Designing a nanobody against an Oscillibacter DUF5348 protein

The target is a DUF5348 domain-containing protein from Oscillibacter.

Target sequence: MREGILIPDMQSGRADIHFSSDDCYGGLHCGTTMDIWLNEQWVPTRIEMDSRGWFLVGVQIETLWGQRVRIRW

Starting nanobody, numbered sequentially along the chain as is the target: DVQLVESGGGLVQAGGSLRVSCAASGRTSSILLVGWFRQAPGKEREFVAAILVNIGYKYYADSVKGRFTISRDSAKNTVYLQMNSLKPEDTAVYYCAAMEPGQQNATPSEDSWSYWGQGTQVTVSS

Structure prediction before any mutation:
Amino acid sequence: MREGILIPDMQSGRADIHFSSDDCYGGLHCGTTMDIWLNEQWVPTRIEMDSRGWFLVGVQIETLWGQRVRIRW
Amino acid sequence: DVQLVESGGGLVQAGGSLRVSCAASGRTSSILLVGWFRQAPGKEREFVAAILVNIGYKYYADSVKGRFTISRDSAKNTVYLQMNSLKPEDTAVYYCAAMEPGQQNATPSEDSWSYWGQGTQVTVSS
């Protein structure tokens, strides 16, 4: 599993994960699973897209962007 | 609501530098992404740069990469655009824009951005 930060990819409109320097996941797809760091623990989740934009399933957060995540890479 | 006020525009010679500022006031805790757009006479407004304010991740249009630097002073709720190696083609009204957190897509498209300043004029003479 590799840790990173959720960011928007402004050119493609996709969610992405920033790992370090110029190293990113390369654009997330709907159904991609990951863990999010919440309340001092990793919580399994999945990213999806609806008419309002990208979201993490089953997770209550004010914003997607800037959240600490980890993904099988 | 959030108010954005740009300042620091002016007249500068080609090859020169200028720093524009965007001061945010109001419900600034609801702002996640702050960016700069510009509009030259007779052209569409175009994306210039943005910063994800919680982690400092930065975005630049290809036309300004290496010349412009976006930064933030969190104590003053102010975002700066340092413009170096200015060209006449950089002449435009520069607009500050902000995006709230949530599920919305973050794109360079104007309709993704909720708050806009009134703009500051930057003129680069040859």

All structures here are computed, and all effects on binding are inferred from those models rather than measured.

1. Problem: What do the CDR3 mutations N105->G and A106->Y do to the starting binder? Solution: They are predicted to be harmless but bring no gain, so the starting design remains the parent, the best so far. Binder N105 only grazes target R52, G53 and W54, and binder A106 has no stable contact. The glycine and tyrosine form backbone hydrogen bonds with target W54 and W65 respectively, so added bonds do not guarantee a better design.

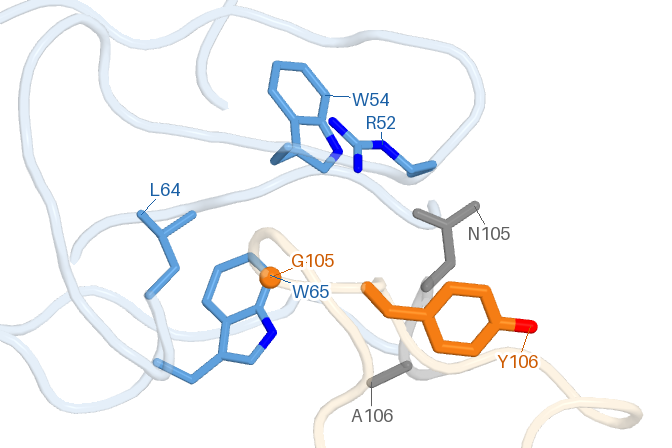
N105->G and A106->Y near target R52, W54 and W65, with the old binder laid onto the new pose, old side chains gray, new ones orange and target residues blue. The close-ups each come from a single predicted structure, whose polar contacts are dashed; some don't hold up in repeat predictions, and the text doesn't count them.

2. Problem: What follows from T107->G in the binder's CDR3? Solution: The predicted effect is neutral, and the parent stays. Threonine rests against target G13, whereas glycine only brushes target M10 and G13. The threonine side chain apparently contributes little here.

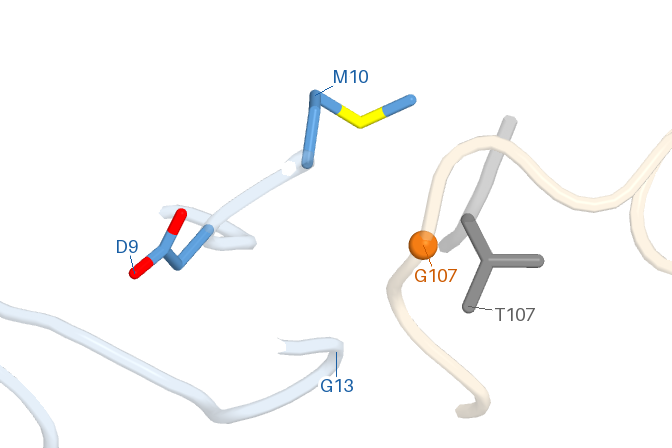
T107->G beside target D9, M10 and G13.

3. Problem: How does the binder fare with Q104->R and A106->P in CDR3? Solution: This pair is predicted to be very helpful and gives the new parent. Where glutamine made only glancing contact, arginine lies against target G53 and W54 and bonds backbone to backbone with W54, despite the nearby positive charge of target R52. Proline fits against target P8, M10 and W65, and binder Q103 gains a backbone hydrogen bond to target W65. The proline ring may both cover nonpolar surface and stiffen the loop, but neither mutation is tested alone.

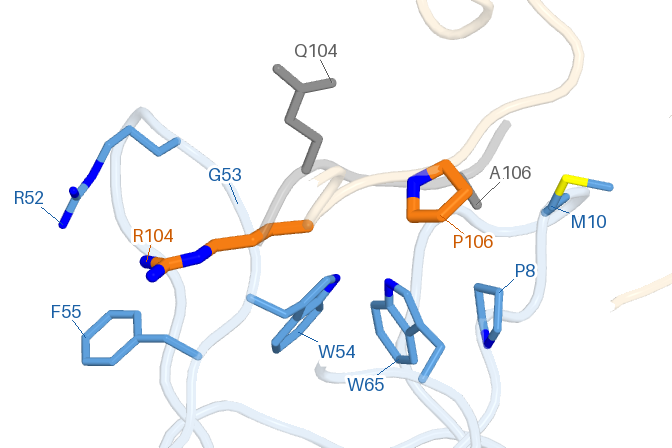
Q104->R and A106->P among target P8, M10, R52, G53, W54 and W65.

4. Problem: What happens when the binder's CDR2 takes Y57->S and Y59->K? Solution: The change is predicted to be very harmful and is dropped. In the parent, binder Y57 lies against target I7 and H18, while binder Y59 covers target P8 and M10 and hydrogen-bonds to the P8 backbone. The variant cannot be placed reliably on the target, plausibly because serine and lysine cannot replace the broad aromatic surfaces.

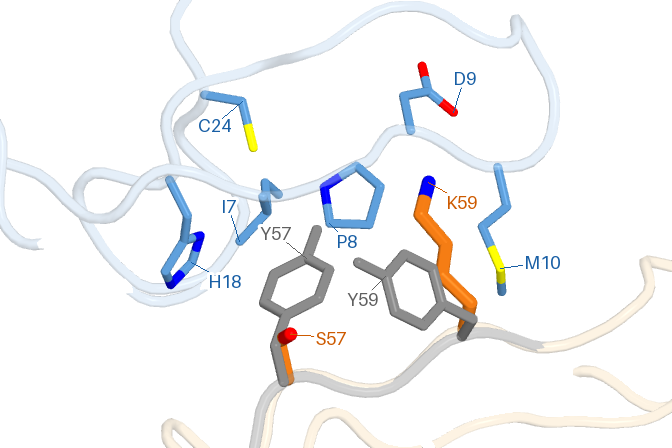
Y57->S and Y59->K laid onto the parent's pose, near target I7, P8, M10 and H18.

5. Problem: What is the effect of the binder mutations Y57->E in CDR2 and P106->E in CDR3? Solution: They are predicted to be severely harmful, so the parent stands. The modelling yields no trustworthy arrangement of the complex. The tyrosine had met target I7 and H18, and the proline target P8, M10 and W65. Burying negative charges against these largely nonpolar patches is probably costly.

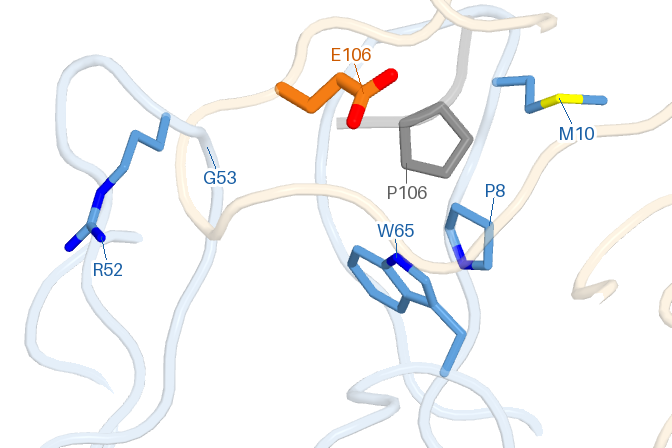
P106->E laid onto the parent's pose, near target P8, M10 and W65.

6. Problem: What does P108->V do in the binder's CDR3? Solution: Predicted to be helpful, it joins the parent. Proline contacts target M10; valine keeps that contact, reaches target Q11 and forms a backbone-to-backbone hydrogen bond with M10. Unlike proline, valine has a backbone NH to donate, which may explain the gain. Elsewhere, binder L33 now meets target M10, and binder P101 gains contact with target E62 and a backbone hydrogen bond to target T63.

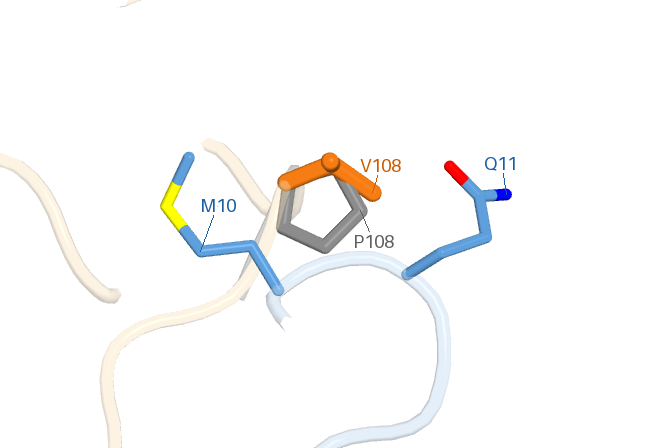
P108->V beside target M10 and Q11.

7. Problem: How does the binder respond to N105->Y in CDR3? Solution: The mutation is predicted to be harmless, with no advantage, and is not kept. Asparagine skims target G13, M49, G53 and W54, while tyrosine settles more firmly against G13 and M49. The contacts do not explain why this closer fit earns nothing.

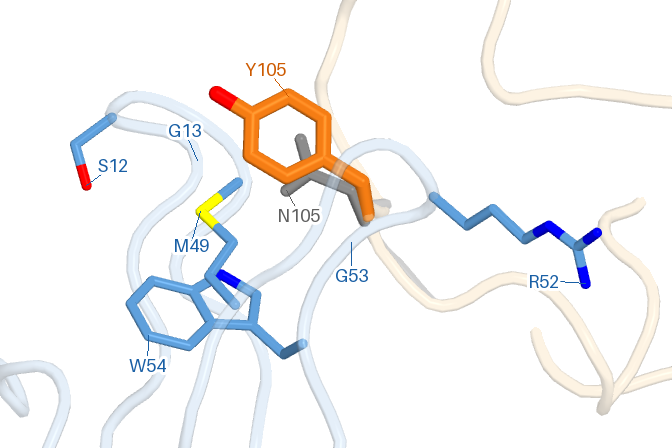
N105->Y near target G13, M49, G53 and W54.

8. Problem: What comes of P101->T in the binder's CDR3? Solution: The prediction is neutral, leaving the parent unchanged. Threonine keeps proline's contacts with target E62 and T63 but loses the backbone hydrogen bond to T63, which suggests that this bond is dispensable.

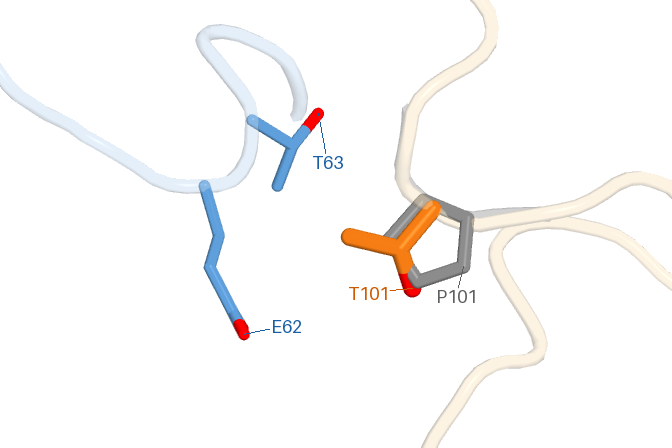
P101->T beside target E62 and T63.

9. Problem: What if the binder combines I55->V in CDR2 with P101->L in CDR3? Solution: The combination is predicted to be helpful and becomes the parent. Valine touches target I5 and G66, as isoleucine did. Leucine stays against target E62 and T63, without the backbone bond to T63. A subtler improvement in fit is possible, but the contacts show neither why the design gains nor which mutation is responsible.

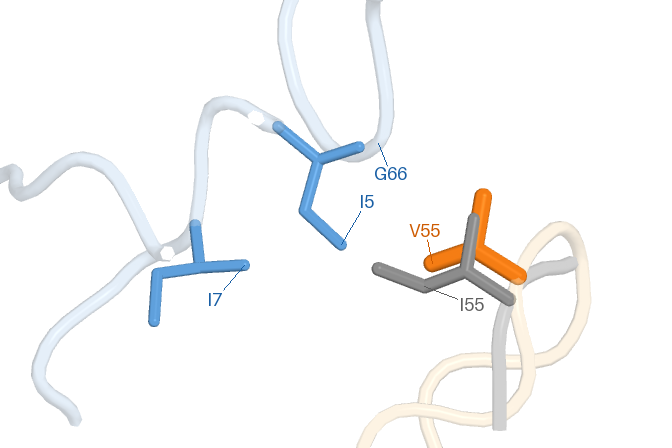
I55->V near target I5, I7 and G66.

10. Problem: How do L32->F in CDR1 and G102->M in CDR3 affect the binder? Solution: Together they are predicted to be harmful and are discarded. Leucine touches target T63 and W65, but phenylalanine retains only W65. Methionine, like glycine, hardly reaches target E62, and binder L101 loses its contact with that residue. The added bulk may displace neighbours without filling useful space.

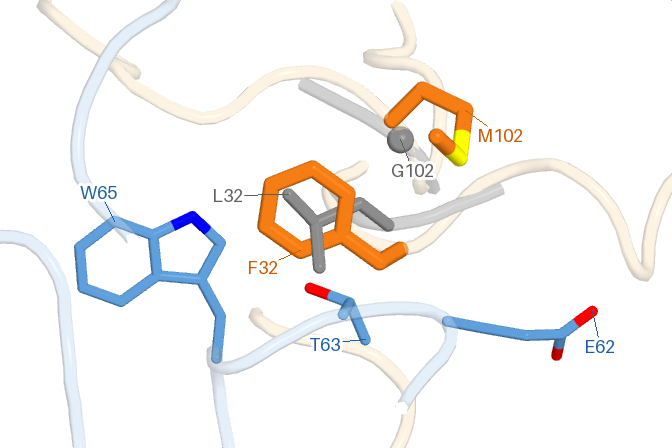
L32->F and G102->M near target E62, T63 and W65.

11. Problem: What results from L52->I and Y57->D in the binder's CDR2? Solution: A harmful effect is predicted, and the parent is retained. Isoleucine sits more snugly against target I7 than leucine did, and aspartate keeps contact with target I7 and H18 while adding a hydrogen bond to H18. Binder L101 gains a backbone bond to target T63, but binder V108 loses target Q11. The new bonds may not repay swapping an aromatic ring for a charge beside nonpolar target I7.

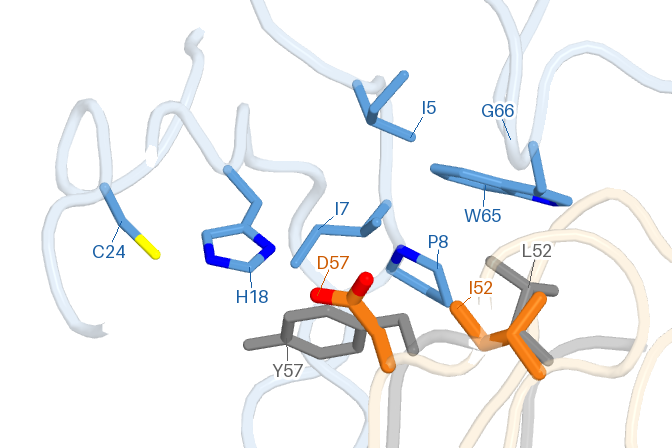
L52->I and Y57->D among target I7, H18, W65 and G66.

12. Problem: What do L101->A and P106->F do in the binder's CDR3? Solution: They are predicted to be very harmful, and neither is kept. Alanine gives up leucine's packing against target E62 and T63, making a backbone bond to T63 instead. Phenylalanine meets target P8, M10 and W65 just as proline did, yet the backbone bonds from binder Q103 to target W65 and from binder R104 to target W54 disappear. This suggests that proline helps shape the loop, although the alanine may share the blame.

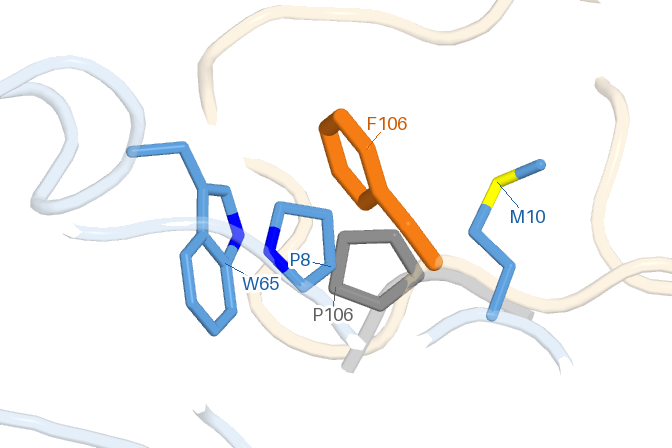
P106->F beside target P8, M10 and W65.

13. Problem: How does the binder fare with L101->W and R104->K in CDR3? Solution: The parent stays, as the pair is predicted to be harmful. Tryptophan contacts target E62 and T63, as leucine does. In this parent, binder R104 forms a salt bridge with target D50 and stretches along target R52, G53, W54 and F55. Lysine keeps only the G53 contact and the backbone bond with W54, so positive charge alone seems a poor substitute for arginine's long reach and flat tip.

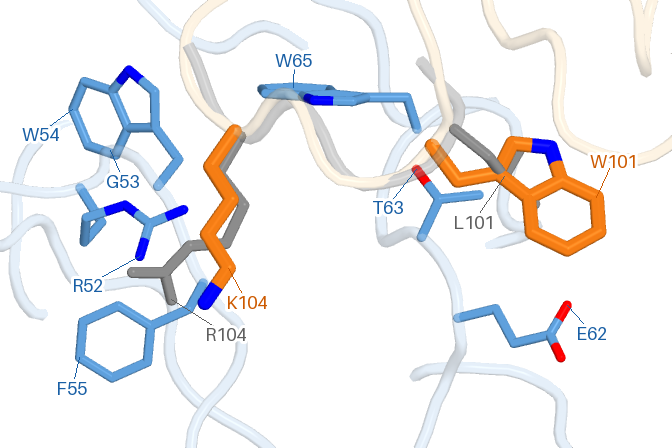
L101->W and R104->K near target R52, G53, W54, F55, E62 and T63.

14. Problem: What happens with the binder mutations L32->R in CDR1 and L52->F in CDR2? Solution: They are predicted to be strongly harmful and are rejected. Arginine only skims target T63 and W65, where leucine sat closely. Phenylalanine turns light contact into packing against target I7, P8, W65 and G66, and binder Y57 reaches target C24. However, binder N54 loses its hydrogen bond to the target W65 backbone and binder V55 leaves target G66. The larger ring may wedge CDR2 out of position.

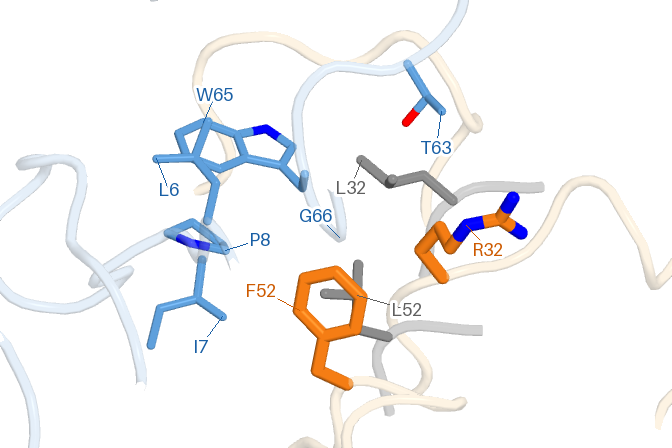
L32->R and L52->F among target I7, P8, T63, W65 and G66.

15. Problem: What if the binder pairs Y57->D in CDR2 with L101->S in CDR3? Solution: The predicted effect is harmful, so the parent carries on. Aspartate again touches target I7 and H18 and hydrogen-bonds to H18, while serine scarcely reaches leucine's partners, target E62 and T63. Binder L52 gains packing against target I7, but binder N54 loses its bond to target W65 and binder V55 its contact with target G66. As in round 11, aspartate appears not to make up for tyrosine, though neither round isolates it.

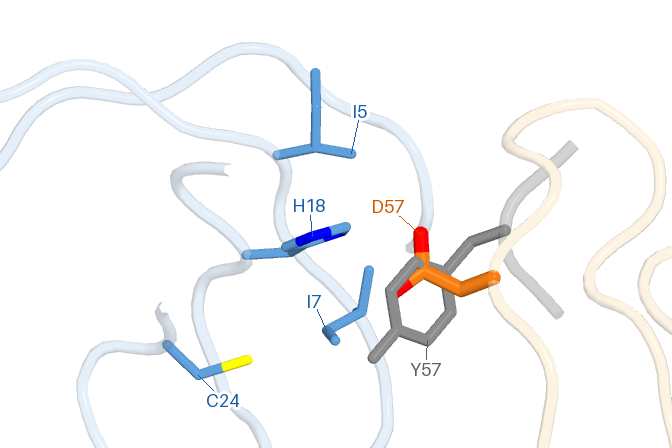
Y57->D near target I5, I7, H18 and C24.

16. Problem: What is the effect of N54->I in the binder's CDR2 and R104->I in its CDR3? Solution: These mutations are predicted to be harmful and are set aside. Binder I54 touches target G66, but its side chain cannot reproduce asparagine's hydrogen bond to the target W65 backbone. Binder I104 keeps target R52 and G53 while losing the D50 salt bridge, the W54 backbone bond and the packing against W54 and F55. Nonpolar contact seems insufficient to replace these polar links.

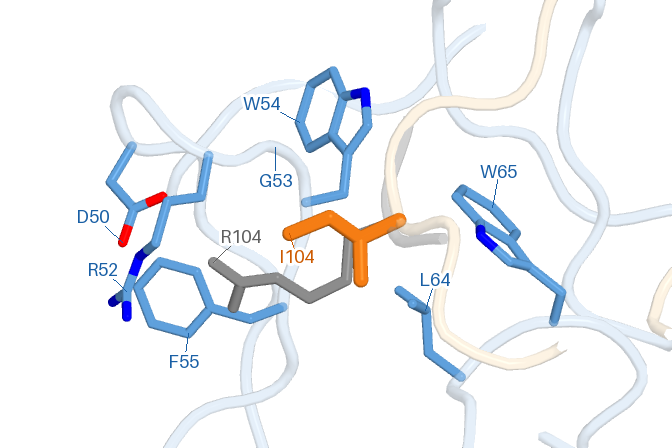
R104->I near target D50, R52, G53, W54 and F55.

17. Problem: How does the binder respond to L32->R in CDR1 with N54->H in CDR2? Solution: The pair is predicted to be harmful, and the parent is unchanged. Arginine keeps target T63 and trades leucine's packing against target W65 for a hydrogen bond to its backbone. Histidine loses asparagine's bond to that backbone and finds no stable partner. Binder L101 gains a backbone bond to target T63, while binder L33 loses target M10. The new bonds apparently do not offset the losses.

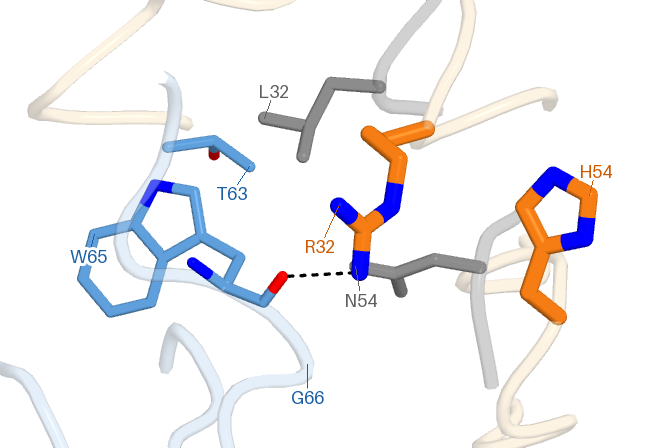
L32->R and N54->H beside target T63, W65 and G66.

18. Problem: What comes of G102->S and N105->Y in the binder's CDR3? Solution: They are predicted to be harmless but no improvement, so they are not adopted. Serine, like glycine, only brushes target E62. Tyrosine firms up asparagine's light contact with target G13 and M49, as in round 7, again suggesting that this patch offers little to gain.

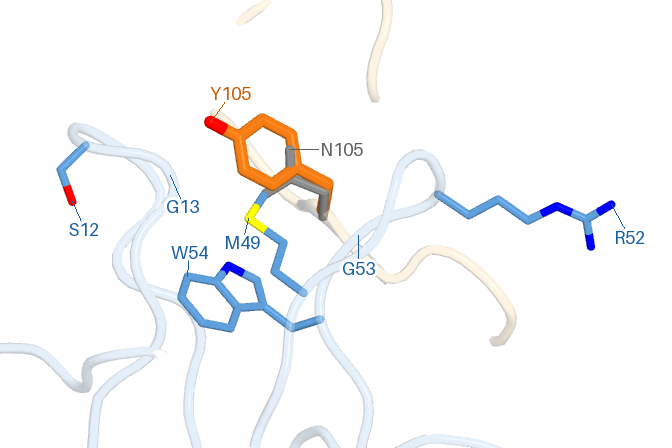
N105->Y near target G13, M49, R52 and W54.

The best design is the parent from round 9, carrying I55->V, P101->L, Q104->R, A106->P and P108->V. It is predicted to be far better than the start, and its interface is modelled with confidence.

Final sequence: DVQLVESGGGLVQAGGSLRVSCAASGRTSSILLVGWFRQAPGKEREFVAAILVNVGYKYYADSVKGRFTISRDSAKNTVYLQMNSLKPEDTAVYYCAAMELGQRNPTVSEDSWSYWGQGTQVTVSS

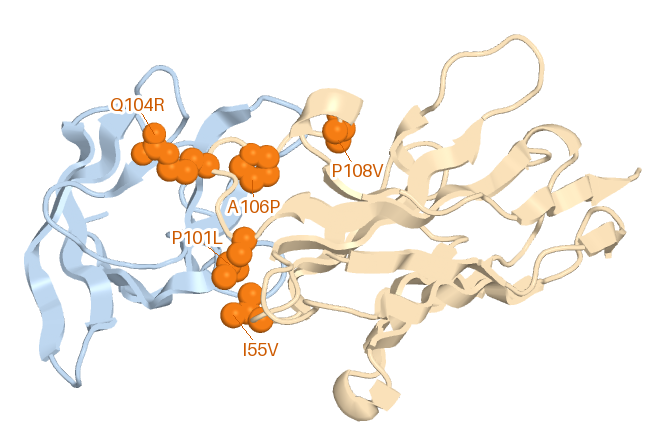
The whole final complex, with the target pale blue, the binder pale orange and the side chains that differ from the start as orange spheres.

What does this target want from a binder? The predictions favor nonpolar cover over target P8, M10 and W65, together with hydrogen bonds to the target's backbone. In the binder's CDR3, that means proline at 106, valine at 108 with its free backbone NH, and arginine at 104 reaching target D50 and W54. Binder L33, F47 and W113 also gather around target M10, and binder Q103 bonds to target W65. Only the gain at 108 is shown by a single mutation; the other preferences are inferred from pairs.

Elsewhere on the binder, the models favor aromatic tyrosines at 57 and 59, a hydrogen-bonding asparagine at 54, and moderately sized aliphatic side chains at 32, 52, 55 and 101. Binder positions 105 and 107 tolerate the changes tried, without benefit. The predictions argue against charges at binder positions 32, 57, 59 and 106, bulky rings at 32, 52 and 106, and extra contact that comes at the cost of the hydrogen bonds to target W54 and W65.